Edits to a nanobody against a DUF2218 domain-containing protein

The target is a DUF2218 domain-containing protein from Mycobacteriales.

Target sequence: MTHTVESVAVVQLDRAARYGKQLVSHLGRRTGSDWSQDDGSGWIDLDGGRATVAVENDGLALRLEAPHEDLDRLENVLGGHLARFVAVPAFSVVWTRSDNTAGSRQQNA

Starting nanobody, numbered sequentially along the chain: QVQLVESGGGLVQAGGSLRLSCAASGSVVSKYAMGWYRQAPGKQRELVAAIFSNGFTFYADSVKGRFTLSRDNAKNTVYLQMNSLKPEDTAVYYCNVRGRREYWGQGTQVTVSS

Structure prediction before any mutation:
């Protein structure tokens, strides 16, 4: 049975399209991805789940769809890499889940 | 600054429907993520539904299939159609827009009696 949960994070950051493309390209090298410059969005096949990354007006929207047991791992993969690429102190990614369980957090020092 | 005004709340019996509206004073509905949150007495506020600027929608599992979020860009308004209401949907419902700053409405009470 495939019982998936959605998890979303919205972050504010400058140069969102640049970071979004970087994130999608980096994480998708082994498993598959695509970035559409025209749409300002992309997708990533992750082991056990699927991510979408989209430019918002002032940042990025990140979306994961995966089984509940994989969400913590995948949130940390996606949010952790973004935080490392942005490399701004105190930048954080906070996840909200469709099943109302607590989402994880990735944060720079 | 952006003002958000919710309307459409009220008292309804279980199984009934309500439609909430959130009118925005600025041209923000198509530009920023907007959403509905709710807070029941003694509980933390929780996200119910959101629509992102690219049109993607997100729903809490507890409302999927019963609630539908939509927007009307010409009227600068978002709607939450709530069907098959349950007593556990009783809460104050807040509209929110998240741009450079986060803006909240005053809230509208929804009470579902059994």
């Amino acid at each position: 049975m495939t019982h998936t949960v959605e998890s979303v994070a919205v972050v504010q950051l400058d140069r969102a399209a640049r970071y979004g493309k970087q994130l999608v390209s980096h994480l998708g090298r082994r498993t598959g991805s695509d970035w559409s410059q025209d749409d300002g969005s992309g997708w990533i096949d992750l082991d056990g789940g699927r991510a979408t990354v989209a430019v918002e007006n002032d940042g990025l929207a990140l979306r994961l769809e995966a089984p509940h047991e994989d969400l913590d791992r995948l949130e940390n993969v996606l949010g952790g890499h973004l935080a490392r690429f942005v490399a701004v102190p105190a930048f954080s990614v906070v996840w909200t889940r469709s099943d109302n369980t607590a989402g994880s957090r990735q944060q720079n020092a | 600054q952006v003002q958000l005004v919710e309307s459409g709340g009220g008292l309804v019996q279980a199984g009934g429907s309500l439609r909430l509206s959130c009118a925005a004073s600025g041209s923000v509905v198509s530009k920023y993520a907007m959403g509905w949150y709710r807070q029941a007495p003694g509980k933390q506020r929780e996200l119910v539904a959101a629509i992102f600027s690219n049109g993607f929608t997100f729903y809490a599992d507890s409302v999927k299939g019963r609630f539908t979020l939509s927007r009307d860009n010409a009227k600068n308004t978002v709607y939450l159609q709530m069907n098959s209401l349950k007593p556990e949907d009783t809460a104050v419902y807040y509209c929110n827009v998240r741009g450079r700053r986060e803006y909240w409405g005053q809230g509208t009470q929804v009470t579902v009696s059994s």

All structures and binding outcomes here are predicted, and none has been measured.

The first variant makes R100N in CDR3 of the binder, and the predicted verdict is reduced binding. R100 lies against target D58, whereas with asparagine the complex cannot be modelled reliably. A long, positive side chain probably suits this acidic loop better than a short, neutral one. The starting design remains the current lead.

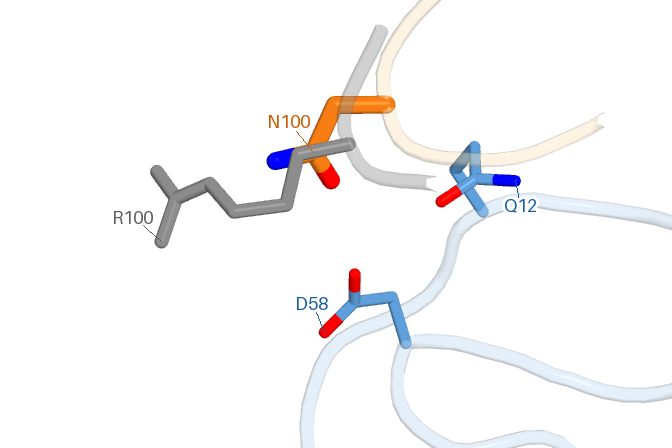
R100N is shown near target Q12 and D58, with the old side chain gray, the new one orange and target residues blue. The close-ups each come from a single predicted structure, whose polar contacts are dashed; some don't hold up in repeat predictions, and the text doesn't count them.

As a result of K31L in CDR1, much predicted affinity is lost, and the edit is dropped. K31 only grazes target N57, yet the leucine variant has no dependable pose. So marginal a contact does not explain so large a loss.

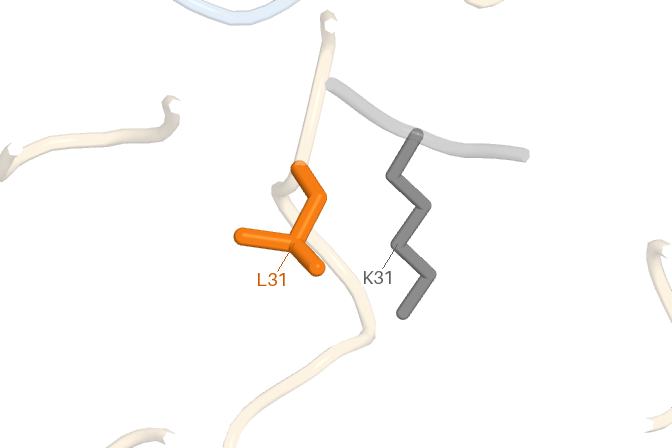
K31L is shown with the variant laid onto the earlier design's pose.

K31L together with Y32F is predicted to be strongly unfavorable for binding. Binder Y32 rests against target N57 and hydrogen bonds to it, while the variant cannot be placed with confidence. Phenylalanine lacks the tyrosine hydroxyl, but K31L already does badly alone, so the effect of Y32F is unknown. Neither edit is kept.

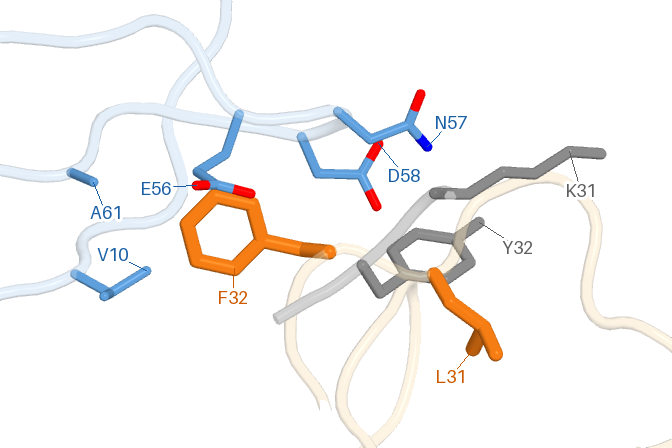
K31L and Y32F are laid onto the earlier pose, near target V10, E56, N57, D58 and A61.

The computed verdict on A33W in CDR1 is improved binding. Alanine hardly reaches target E56, whereas tryptophan packs against target V10 and hydrogen bonds to E56 through its backbone. Covering the nonpolar valine and anchoring the loop plausibly both help. This variant becomes the current lead.

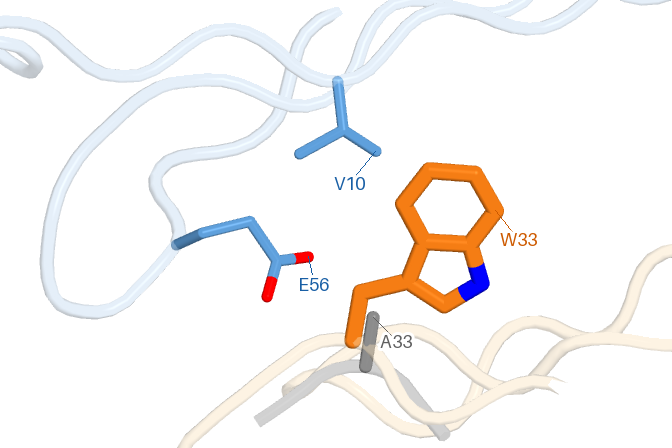
A33W is shown with target V10 and E56.

As a result of Y59D in CDR2, expected affinity falls sharply, and the current lead stands. Both side chains only skim target E6 and S98. Nearby, binder F58 gains contact with target R97 and binder F56 loses contact with target R63. These shifts do not clearly explain the loss, though a new negative charge near target E6 may contribute.

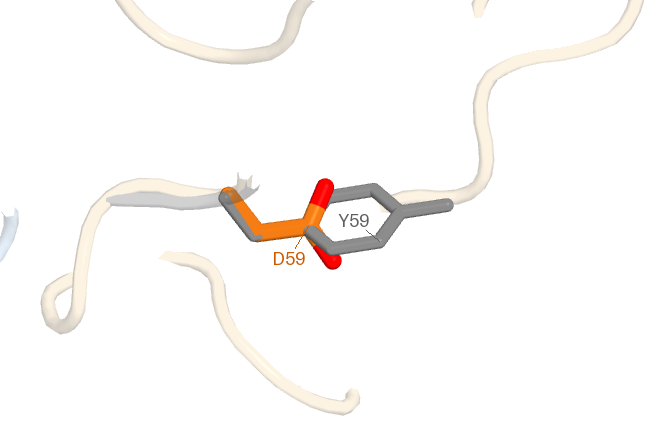
Y59D is shown in close-up, with no target residue near enough to draw.

F56Y in CDR2 is favorable for predicted binding. Phenylalanine leans on target R63. Tyrosine keeps that contact, also packs against target E6, and hydrogen bonds to both, so its hydroxyl appears well suited to this charged pair. The gain comes even though binder Y32 stops packing against target N57 and binder K64 loses its salt bridge to target E6. The edit is carried forward.

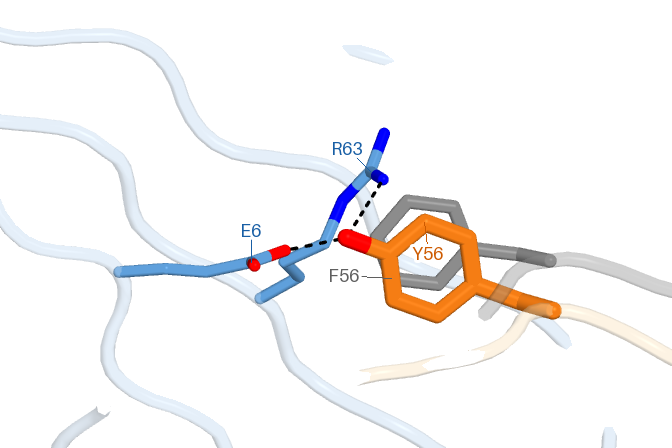
F56Y is shown with target E6 and R63.

The modelled verdict on W33T is improved binding. In the current lead, tryptophan covers target V8 and V10. Threonine keeps the V10 contact and hydrogen bonds to target E56 through both backbone and side chain. Binder Y32 regains its bond and packing with target N57, and binder S53 settles against target E56. A small residue with both a methyl and a hydroxyl seems to fit this border between nonpolar and acidic surface. T33 enters the current lead.

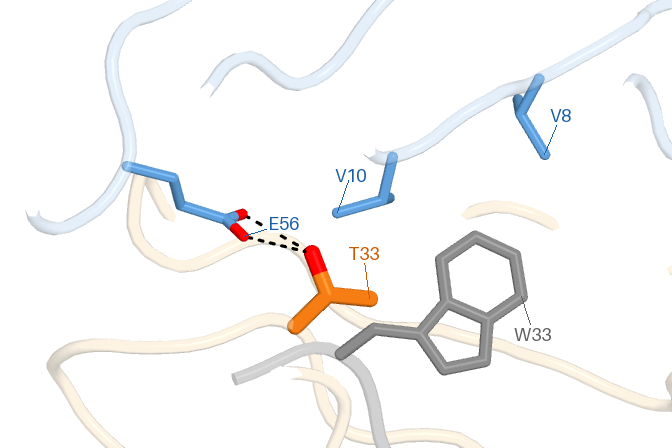
W33T is shown with target V8, V10 and E56.

As a result of N54D in CDR2, predicted affinity is essentially neither gained nor lost. Asparagine brushes target A54, while aspartate forms a salt bridge with target R63, and binder F52 gains packing against target V10 and R63. The cost of stripping water from the charges may offset these new contacts. The current lead is unchanged.

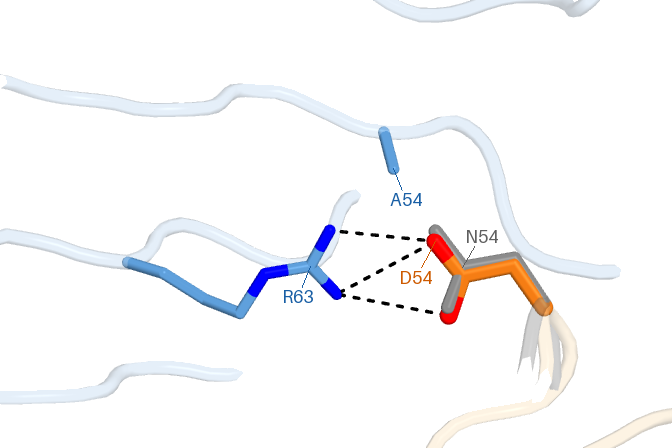
N54D is shown with target A54 and R63.

T33S combined with G99S in CDR3 is expected to be highly unfavorable for binding. In the current lead, T33 engages target V10 and E56, and G99 just reaches target Q12. The variant yields no trustworthy complex. Either the missing threonine methyl or the loss of glycine's backbone freedom could matter, but this variant cannot separate them, and both edits are discarded.

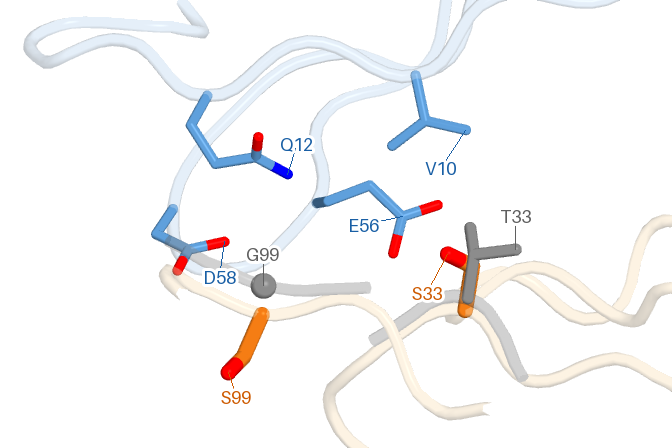
T33S and G99S are shown with target V10, Q12, E56 and D58.

The predicted verdict on Y56R with G99E is greatly reduced binding. Binder Y56 hydrogen bonds to target E6 and R63, and binder G99 sits at the fringe of target Q12. With both replaced, no reliable pose emerges. Arginine could be repelled by target R63, and glutamate could strain CDR3, but neither can be singled out. The current lead stays.

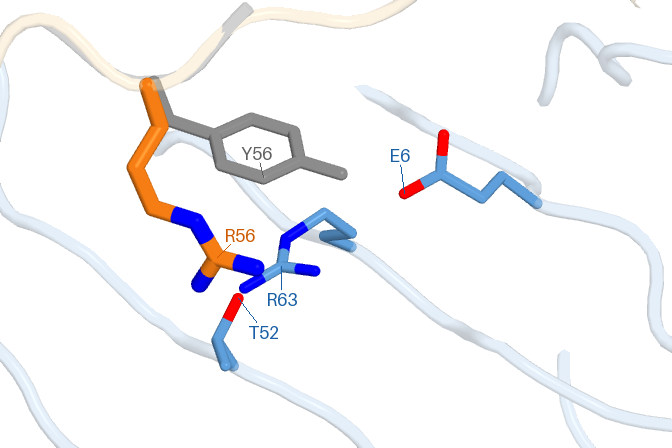
Y56R is laid onto the earlier pose, near target E6, T52 and R63.

As a result of N54H with Y56R, computed affinity is lost. The binder docks differently, with its residue 54 now glancing off target D34 instead of A54. The arginine finds no lasting partner to replace the tyrosine's bonds to target E6 and R63. Both variants carrying Y56R do worse, which casts suspicion on it without isolating it. Neither edit is retained.

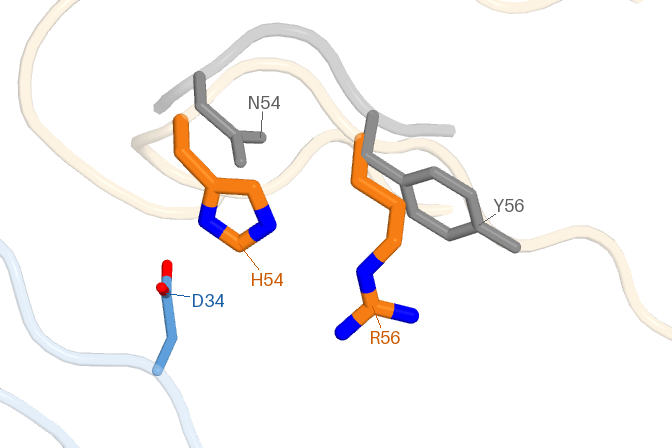
N54H and Y56R are shown with target D34, the old binder laid onto the new pose.

N54D together with R98M in CDR3 is predicted to be strongly favorable for binding. Binder R98 packs against target V10, while methionine covers both V8 and V10. Binder D54 again bridges to target R63. Binder F52 and F58 gain contact with target R63 and R97 respectively, and binder K31 leaves target N57. Since N54D alone changes little, R98M appears to make the difference, perhaps with help from D54. An uncharged, flexible side chain is a plausible match for the valines. Both edits join the current lead.

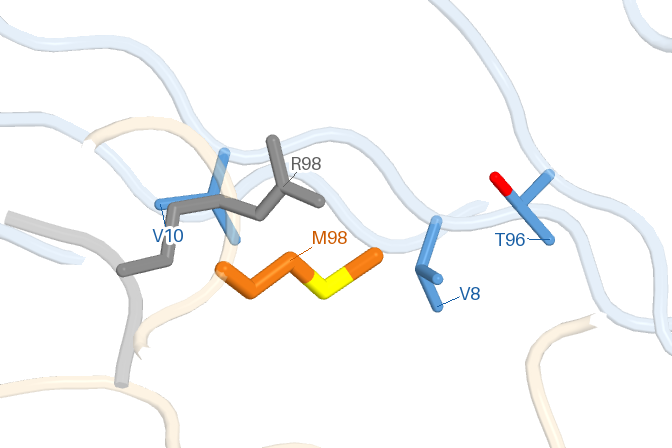
R98M is shown with target V8, V10 and T96.

The computed verdict on T33L is sharply reduced binding. Leucine touches target V10 and E56 but makes none of threonine's hydrogen bonds to E56. Binder Y32 also loses its bond to target N57, binder S53 its packing against target E56, and binder M98 its contact with target V8. Size alone is an unlikely cause, since tryptophan improves on alanine here, so the lost bonds and disturbed neighbors probably matter more. T33 stays.

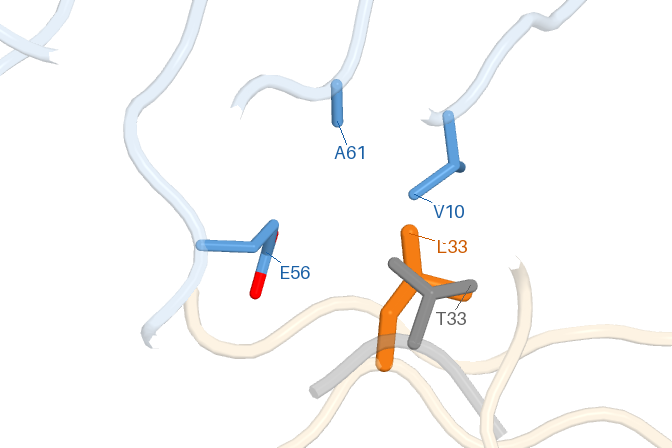
T33L is shown with target V10, E56 and A61.

As a result of T33I with Y56W, modelled affinity is lost. Isoleucine lies against target V10 and E56 without threonine's hydrogen bonds. Tryptophan spreads over target E6, V8 and R63 but gives up tyrosine's bond to E6. Binder K64 recovers its salt bridge to target E6, while binder S53 no longer packs against target E56. Trading hydrogen bonds for bulk seems a poor exchange, though each edit's share is unknown. Neither is adopted.

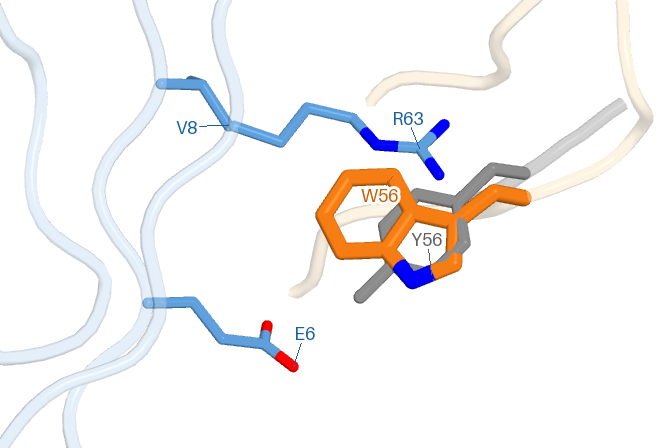
Y56W is shown with target E6, V8 and R63.

Y56D is unfavorable for predicted binding. Aspartate forms a salt bridge with target R63, in place of the ring's packing against R63 and the hydrogen bond to target E6. Matching just the positive member of that pair appears to be worth less than engaging both, and the current lead keeps Y56.

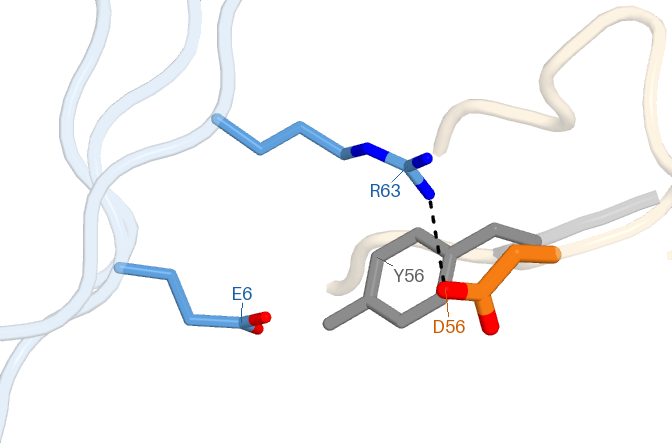
Y56D is shown with target E6 and R63.

The predicted verdict on M98Y is roughly unchanged binding. Like methionine, tyrosine covers target V8 and V10. It also reaches target A9 and T96, and hydrogen bonds to T96 and the V8 backbone. Binder K31 regains target N57 and binder K64 bridges to target E6, but binder T33 loses target V10. The contacts do not explain why this broader interface brings no clear gain. M98 is retained.

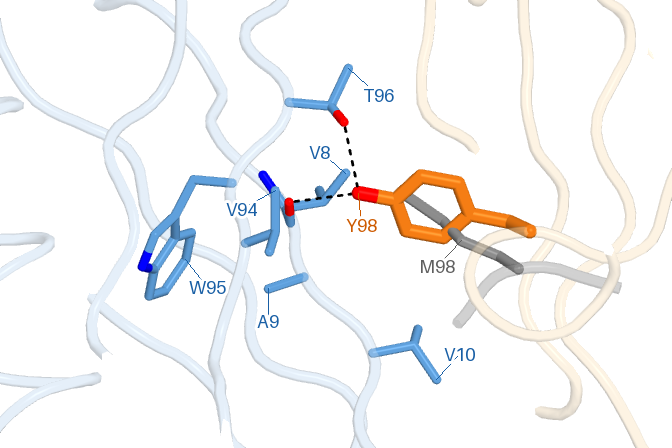
M98Y is shown with target V8, A9, V10, V94, W95 and T96.

As a result of D54P, expected affinity is lost. The salt bridge to target R63 gives way to proline resting on target A54, and binder Y56 picks up target T52 while losing its hydrogen bond to target E6. Because the bridge brings little when N54D is made alone, the loss may owe more to proline's rigid backbone repositioning Y56. The edit is set aside.

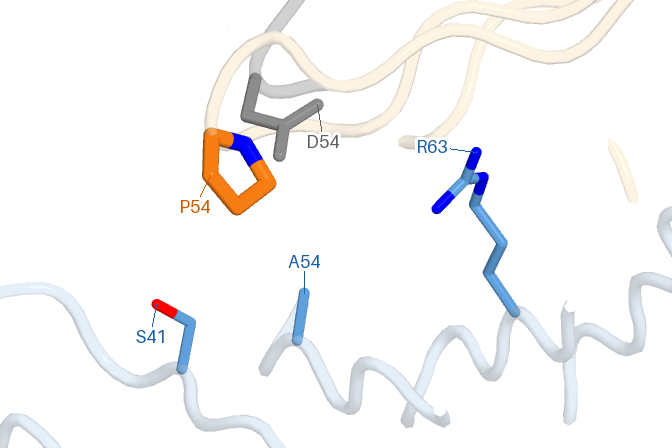
D54P is shown with target S41, A54 and R63.

F58H in CDR2 is computed to be very unfavorable for binding. Phenylalanine lies across target E6, V8, R97 and S98, whereas the histidine variant finds no convincing placement. The smaller, more polar ring probably covers this patch poorly. The current lead keeps F58.

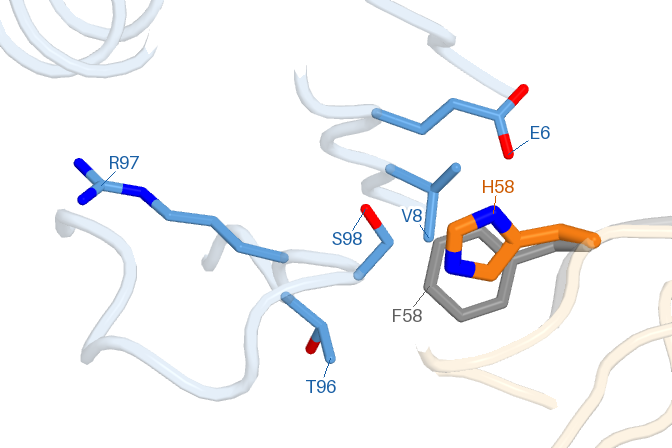
F58H is laid onto the earlier pose, near target E6, V8, T96, R97 and S98.

The modelled verdict on T33S alone is reduced binding. Serine preserves the backbone and side-chain hydrogen bonds to target E56 but loses target V10, and binder M98 slips off target V8. This suggests that threonine's methyl contributes alongside its hydroxyl. The edit is not kept.

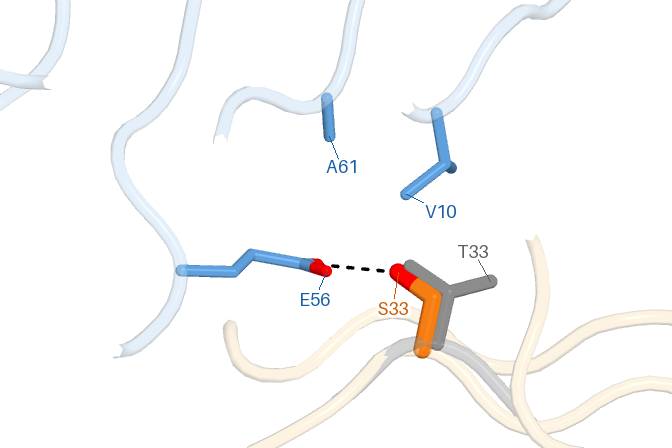
T33S is shown with target V10, E56 and A61.

The best design overall carries A33T, N54D, F56Y and R98M. It is predicted to bind far better than the starting nanobody, and its interface is modelled with confidence.

Final sequence: QVQLVESGGGLVQAGGSLRLSCAASGSVVSKYTMGWYRQAPGKQRELVAAIFSDGYTFYADSVKGRFTLSRDNAKNTVYLQMNSLKPEDTAVYYCNVMGRREYWGQGTQVTVSS

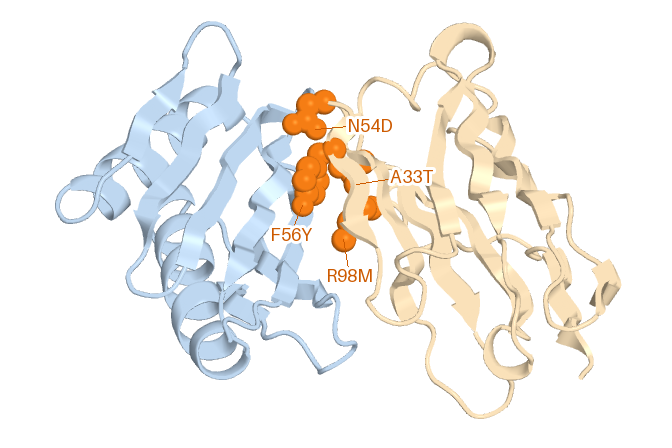
The final complex is shown with the target pale blue, the binder pale orange and the side chains that differ from the start as orange spheres.

The predictions favor a binder that covers the nonpolar strand residues V8 and V10 of the target while hydrogen bonding to the charged residues around them. Binder F52, F58 and M98 supply the cover, and tyrosine serves about as well at 98. At binder position 33, threonine does best among the residues tried, apparently because it both touches target V10 and bonds to target E56. At binder position 56, tyrosine is preferred, engaging target E6 and R63 together. Binder position 54 accepts aspartate or asparagine.

Around this core, the modelled interface pairs binder Y32 with target N57, binder S53 with target E56, and the positive binder R100 with target D58. Framework residues E46, L47 and D61 meet the target stretch from T96 to N100, though no variant tests them.

The predictions argue against leucine or serine at binder position 33, proline at 54, aspartate at 56, histidine at 58 and asparagine at 100. T33I, Y56R, Y56W and replacements of G99 are suspect, but appear only in combinations. The predictions also favor leaving binder K31 and Y59 alone, since K31L and Y59D are costly despite how little those positions touch the target.